# Tuning an antibody against the Las17 WH1 domain

The target is the WH1 domain of the proline-rich protein Las17 from *Saccharomyces cerevisiae*: LPKASNKIIDVTVARLYIAYPDKNEWQYTGLSGALALVDDLVGNTFFLKLVDINGHRGVIWDQELYVNFEYYQDRTFFHTFEMEECFAGLLFVDINEASHFLKRVQKRERYA

The starting binder is an antibody Fv: VH: QITLKESGPTLVKPTQTLTLTCTFSGFSLSTSGTSDSWIRQPPGKALEWLASILGNGRKYYNPSLKSRLTVTKDTSKNQVVLTMTNMDPVDTATYYCARSDGDYFDYWGQGTLVTVSS VL: DIQMTQSPSSLSTSVGDRVTITCRASQDIISALAWYQQKPGKAPKLLIYDASTLYSGVASRFSGSGSGTDFTFTISSLQPEDVATYFCQQGLLTQYTFGQGTKLEIK

Numbering runs sequentially along each chain. The prefixes H: and L: mark the binder's heavy and light chains, and unprefixed residues belong to the target. Every structure and outcome here is computed, with nothing measured in a lab.

The site centres on a polar stretch, Asp74, Arg75 and Thr76, beside a hydrophobic surface that includes Tyr17, Trp26, Phe77, Phe78 and Leu91. The binder's CDR-H2 loop gathers around Asp74, CDR-H3 meets Thr76, and the light chain covers Arg75 and the hydrophobic surface. Each trial modifies the template, meaning the best design so far.

## Trial 1: H:Asp103 to Trp, L:Ile30 to Lys, L:Thr94 to Ile

Changing H:aspartate 103 to tryptophan, L:isoleucine 30 to lysine and L:threonine 94 to isoleucine appears highly detrimental to predicted binding.

In the template, H:Asp103 hydrogen-bonds to Thr76, L:Ile30 rests against Phe77 and Val93, and L:Thr94 meets Trp26 and Phe78. The variant cannot be placed reliably, so its contacts are unknown. Losing a polar anchor and putting charge beside hydrophobic residues are both possible causes.

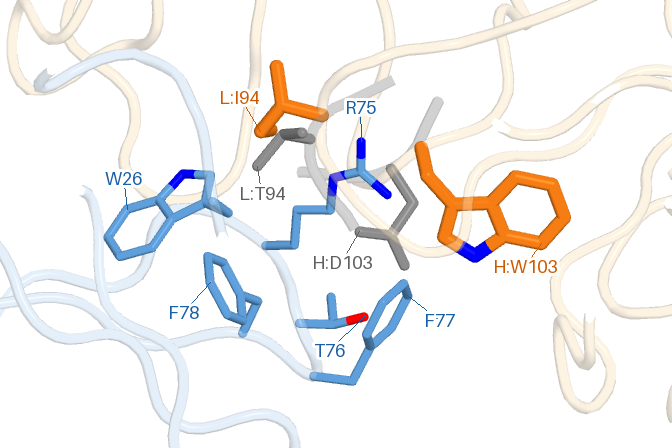
H:Asp103 to Trp and L:Thr94 to Ile near Trp26, Thr76 and Phe78, with old side chains gray, new ones orange and target residues blue. In every panel, a dashed line is a polar contact in that particular model; a bond that most other predictions lack is treated as absent in the text.

## Trial 2: H:Arg58 to Leu, H:Gly102 to Ala

For binding to the target, changing H:arginine 58 to leucine and H:glycine 102 to alanine is predicted to be inconsequential, so the template stays.

Leucine keeps the arginine's contact with Phe87 but gives up its salt bridge to Asp74 and hydrogen bond to Thr80. Alanine settles against Arg75, which glycine only grazes. Gains and losses may cancel.

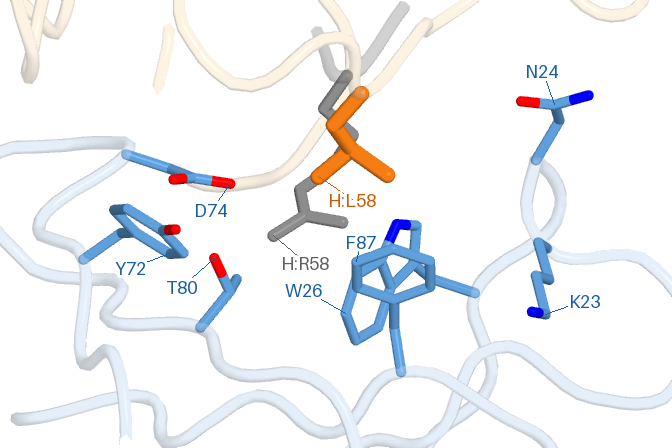
H:Arg58 to Leu, with Asp74, Thr80 and Phe87.

## Trial 3: L:Tyr96 to Gln

For L:tyrosine 96 to glutamine, the model expects binding to hold, and the template is unchanged.

Glutamine still lies against Arg75 but lacks the tyrosine's hydrogen bond to it. This single substitution suggests that the bond is dispensable.

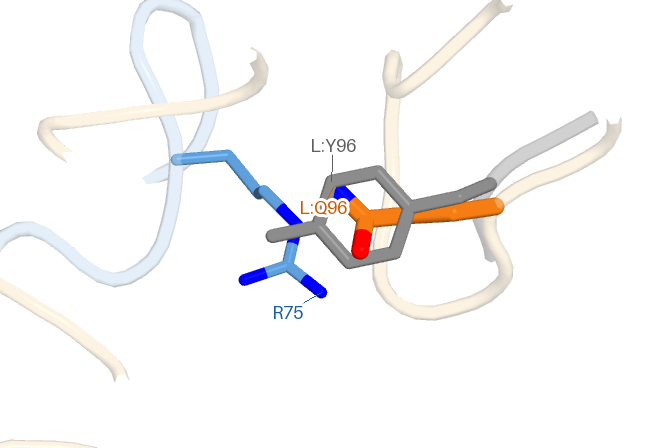
L:Tyr96 to Gln beside Arg75.

## Trial 4: H:Ser32 to Trp, L:Ile30 to Leu, L:Leu93 to Trp

Put simply, changing H:serine 32 to tryptophan, L:isoleucine 30 to leucine and L:leucine 93 to tryptophan is predicted to make the binder stick less tightly.

H:Trp32 reaches Gln106, and L:Leu30 preserves the contacts with Phe77 and Val93. L:Trp93 trades Leu91 for Trp26, while neighbouring L:Thr94 loses Phe78. The bulky rings may disturb the fit, though no substitution is isolated.

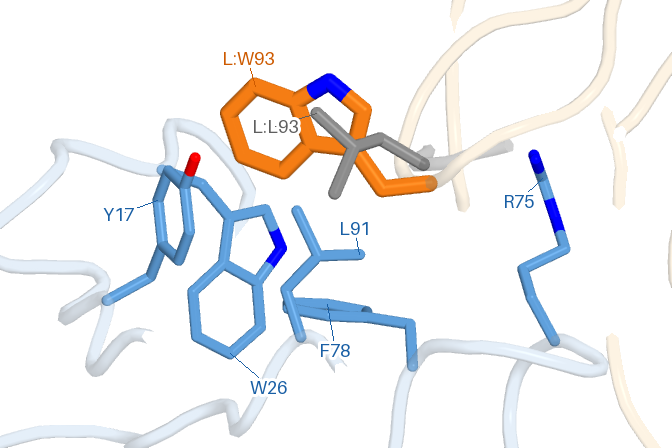
L:Leu93 to Trp among Tyr17, Trp26, Phe78 and Leu91.

## Trial 5: H:Asn56 to Lys, L:Tyr96 to Phe

With H:asparagine 56 changed to lysine and L:tyrosine 96 to phenylalanine, the prediction is that the binder plausibly binds worse.

The new side chains stay against Tyr72 and Arg75 respectively, but the old hydrogen bonds to Asp74 and Arg75 disappear. Elsewhere, H:Arg58 loses its bond to Thr80, and some packing on Thr76 and Phe77 goes too. The cost may lie in this wider loosening.

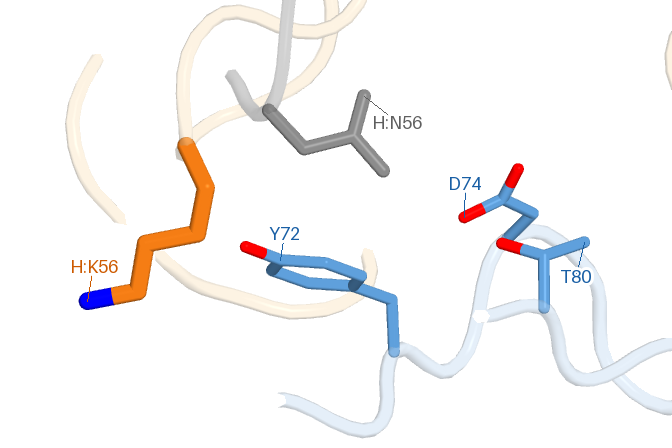
H:Asn56 to Lys, with Tyr72, Asp74 and Thr80.

## Trial 6: H:Asn56 to Arg, H:Arg58 to Tyr, L:Gly91 to Glu

Changing H:asparagine 56 to arginine, H:arginine 58 to tyrosine and L:glycine 91 to glutamate appears detrimental to modelled binding.

H:Arg56 takes over the Asp74 salt bridge and Thr80 hydrogen bond, while H:Tyr58 keeps Phe87 and bonds to the Lys23 backbone. L:Glu91 only brushes Arg75, and L:Leu92 loses Phe77. Adding a charge that finds no salt bridge may contribute, but the contacts give no clear answer.

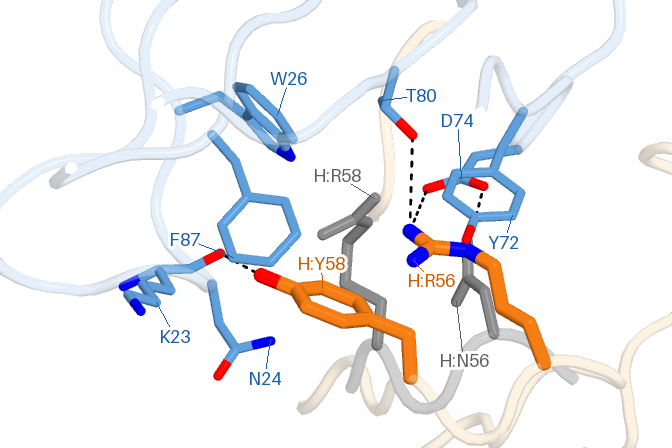
H:Arg58 to Tyr and H:Asn56 to Arg, with Lys23, Asp74, Thr80 and Phe87.

## Trial 7: H:Lys59 to Leu, L:Thr94 to Met

For predicted binding, changing H:lysine 59 to leucine and L:threonine 94 to methionine makes little difference, and neither is kept.

Both side chains at H:59 merely skim Asn24. Methionine retains Trp26 but loses Phe78 and a backbone hydrogen bond to Arg75. New bonds elsewhere, including one from the L:Gly91 backbone to Arg75, may compensate.

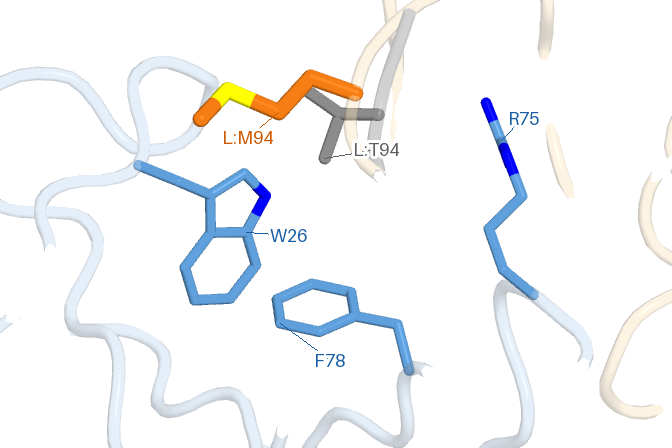
L:Thr94 to Met, with Trp26, Arg75 and Phe78.

## Trial 8: H:Leu54 to Gln, L:Gly91 to Gln, L:Leu93 to Asp

Changing H:leucine 54 to glutamine, L:glycine 91 to glutamine and L:leucine 93 to aspartate is expected to make the binder stick far less tightly.

In the template, H:Leu54 lies against Asp74, L:Gly91 is at the edge of Arg75, and L:Leu93 nestles among Tyr17, Phe78 and Leu91. No dependable arrangement emerges for the variant. Aspartate is a suspect, since pulling a charge out of water into hydrophobic surroundings is costly, but this trial cannot single it out.

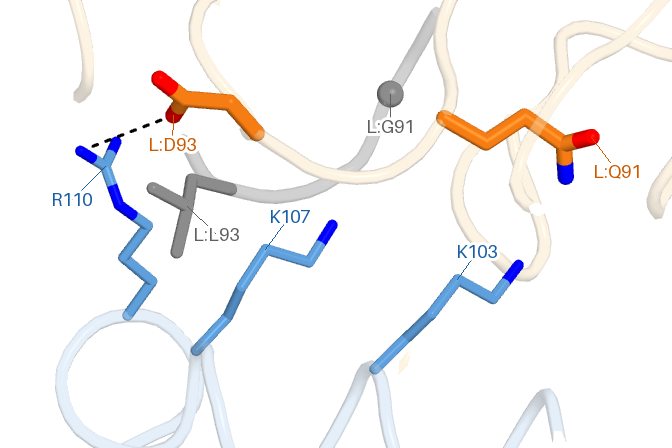
L:Leu93 to Asp and L:Gly91 to Gln, with the template laid onto the variant's pose and target Lys103, Lys107 and Arg110 drawn.

## Trial 9: L:Ile30 to Leu, L:Ser31 to Thr

With L:isoleucine 30 changed to leucine and L:serine 31 to threonine, the modelled binder plausibly binds better. Both substitutions enter the template.

Leucine covers Phe77 and Val93 as isoleucine does. Threonine keeps the serine's faint contact with Phe77 and also grazes Ile95. A subtly better fit is possible, but such similar contacts do not explain the gain.

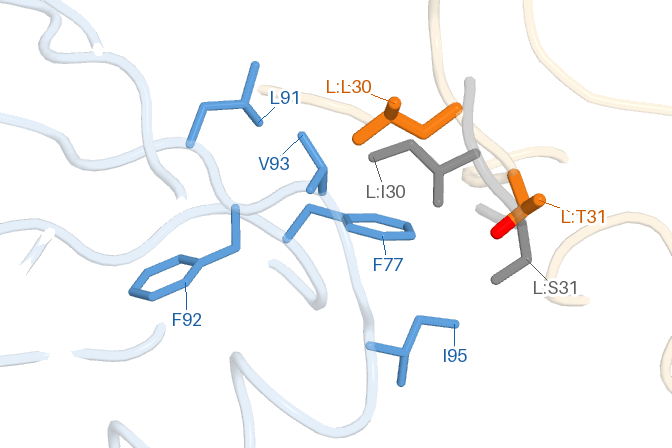
L:Ile30 to Leu and L:Ser31 to Thr, with Phe77, Val93 and Ile95.

## Trial 10: H:Asn56 to Ile, H:Asp103 to Ser, L:Gly91 to Tyr

Changing H:asparagine 56 to isoleucine, H:aspartate 103 to serine and L:glycine 91 to tyrosine appears severely detrimental to computed binding.

H:Asp103 lies against Arg75 and Thr76 and hydrogen-bonds to both the side chain and backbone of Thr76. The shorter serine keeps only the backbone bond. L:Tyr91 now presses on Thr76, while H:Ile56 retains Tyr72. Disruption around Thr76 is a reasonable explanation, though the blame cannot be divided.

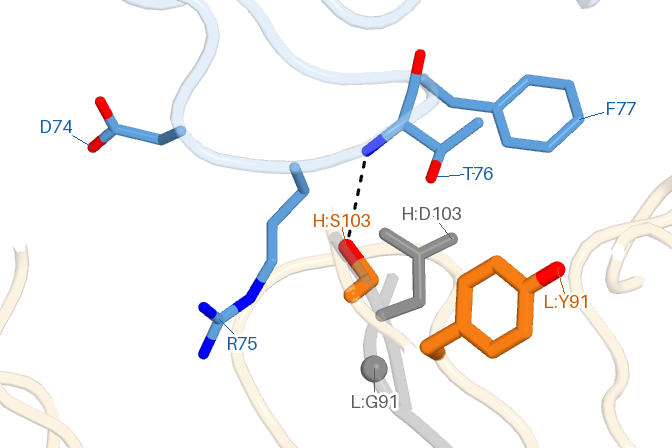
H:Asp103 to Ser and L:Gly91 to Tyr around Arg75 and Thr76.

## Trial 11: H:Ser32 to Thr, H:Asn56 to Lys, H:Gly102 to Leu

For binding to the target, changing H:serine 32 to threonine, H:asparagine 56 to lysine and H:glycine 102 to leucine is predicted to be beneficial. All three are carried forward.

Where glycine hardly reaches Arg75, leucine rests against both Gln73 and Arg75, whose polar tips sit on carbon stems suited to hydrophobic packing. Position H:32 makes no lasting contact either way. H:Lys56 keeps Tyr72, and the asparagine it replaces already lacks its Asp74 bond in this template. The leucine is an appealing explanation, but it is not tested alone.

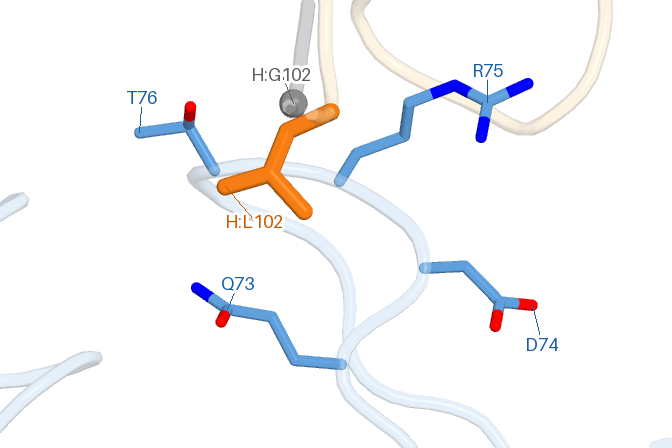
H:Gly102 to Leu beside Gln73 and Arg75.

## Trial 12: L:Leu93 to Asp

For L:leucine 93 to aspartate alone, the model expects binding to fall sharply.

Leucine sits among the rings of Tyr17, Trp26 and Phe78. Aspartate keeps Phe78 and the backbone bond to Arg75, but exchanges the other packing for a hydrogen bond to Tyr17. One bond probably cannot repay the lost hydrophobic contact and the cost of burying a charge.

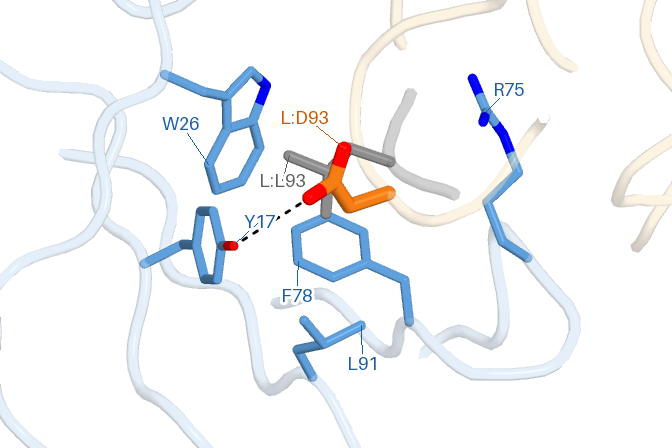
L:Leu93 to Asp among Tyr17, Trp26 and Phe78.

## Trial 13: L:Leu92 to Trp

Put simply, L:leucine 92 to tryptophan loosens the binder's predicted grip.

Both side chains meet Phe77 and Leu91, but the heavy chain's contacts shift. It gains hydrogen bonds to Gln73, while H:Arg58 loses Tyr72 and H:Pro63 loses Glu25. The larger ring may nudge the whole Fv into a less favorable position.

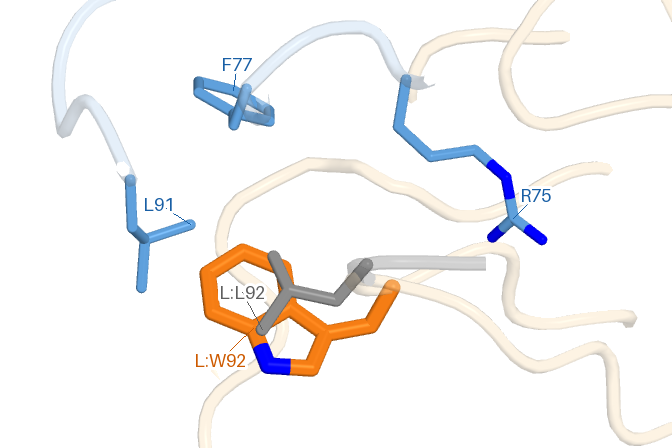
L:Leu92 to Trp, with Arg75, Phe77 and Leu91.

## Trial 14: L:Tyr96 to Phe

With L:tyrosine 96 changed to phenylalanine, the prediction plausibly points to slightly better binding, and the substitution joins the template.

The ring stays against Arg75 without the hydroxyl's hydrogen bond, again suggesting that the bond is unnecessary. The contacts leave the small gain unexplained. Both substitutions from trial 5 are now in place, so their effects seem to depend on the surrounding sequence.

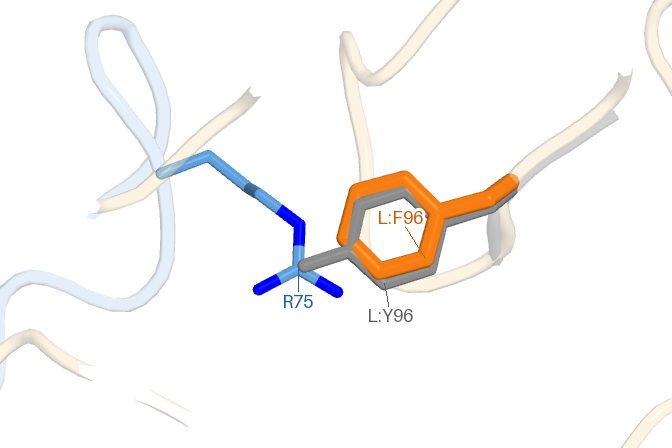
L:Tyr96 to Phe beside Arg75.

## Trial 15: H:Gly33 to Leu, L:Thr94 to Val

Changing H:glycine 33 to leucine and L:threonine 94 to valine appears detrimental to predicted binding.

Valine resembles threonine in shape but has no hydroxyl, and it loses the Trp26 hydrogen bond and the Phe78 contact. H:Gly33 skims Gln73, whereas leucine finds no stable partner. Further away, H:Arg58 and H:Tyr60 lose their bonds to Asp74. Either substitution could be responsible.

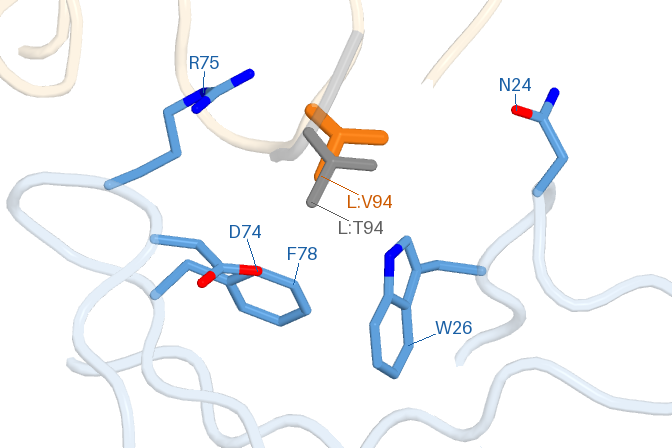
L:Thr94 to Val, with Trp26, Arg75 and Phe78.

## The resulting design

The best design is the template from trial 14: VH: QITLKESGPTLVKPTQTLTLTCTFSGFSLSTTGTSDSWIRQPPGKALEWLASILGKGRKYYNPSLKSRLTVTKDTSKNQVVLTMTNMDPVDTATYYCARSDLDYFDYWGQGTLVTVSS VL: DIQMTQSPSSLSTSVGDRVTITCRASQDILTALAWYQQKPGKAPKLLIYDASTLYSGVASRFSGSGSGTDFTFTISSLQPEDVATYFCQQGLLTQFTFGQGTKLEIK

Its new residues are H:Thr32, H:Lys56, H:Leu102, L:Leu30, L:Thr31 and L:Phe96. It is predicted to bind far better than the start, with a confidently modelled interface.

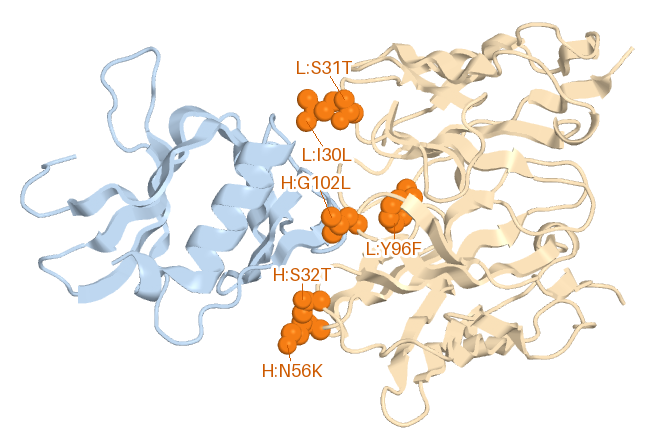
The whole final complex, with the target pale blue, the binder pale orange and side chains that differ from the start as orange spheres.

## What this target wants from a binder

The predictions favor medium-sized hydrophobic side chains on the aromatic surface: leucine at L:93 against Tyr17 and Phe78, and at L:92 and L:30 against Phe77. Threonine suits L:94, where it both packs against Trp26 and hydrogen-bonds to it.

Along the polar stretch, they favor aspartate at H:103 for Thr76, and nonpolar packing on Arg75 from H:Leu102 and L:Phe96, backed by hydrogen bonds from the CDR-L3 backbone. H:Arg58 and H:Tyr60 hold Asp74, although one variant loses that salt bridge at no net cost.

The clearest things to avoid are aspartate at L:93 and tryptophan at L:92, each of which lowers predicted binding by itself. Replacing H:Asp103 or enlarging L:Gly91 also looks risky, though that evidence comes only from combined substitutions.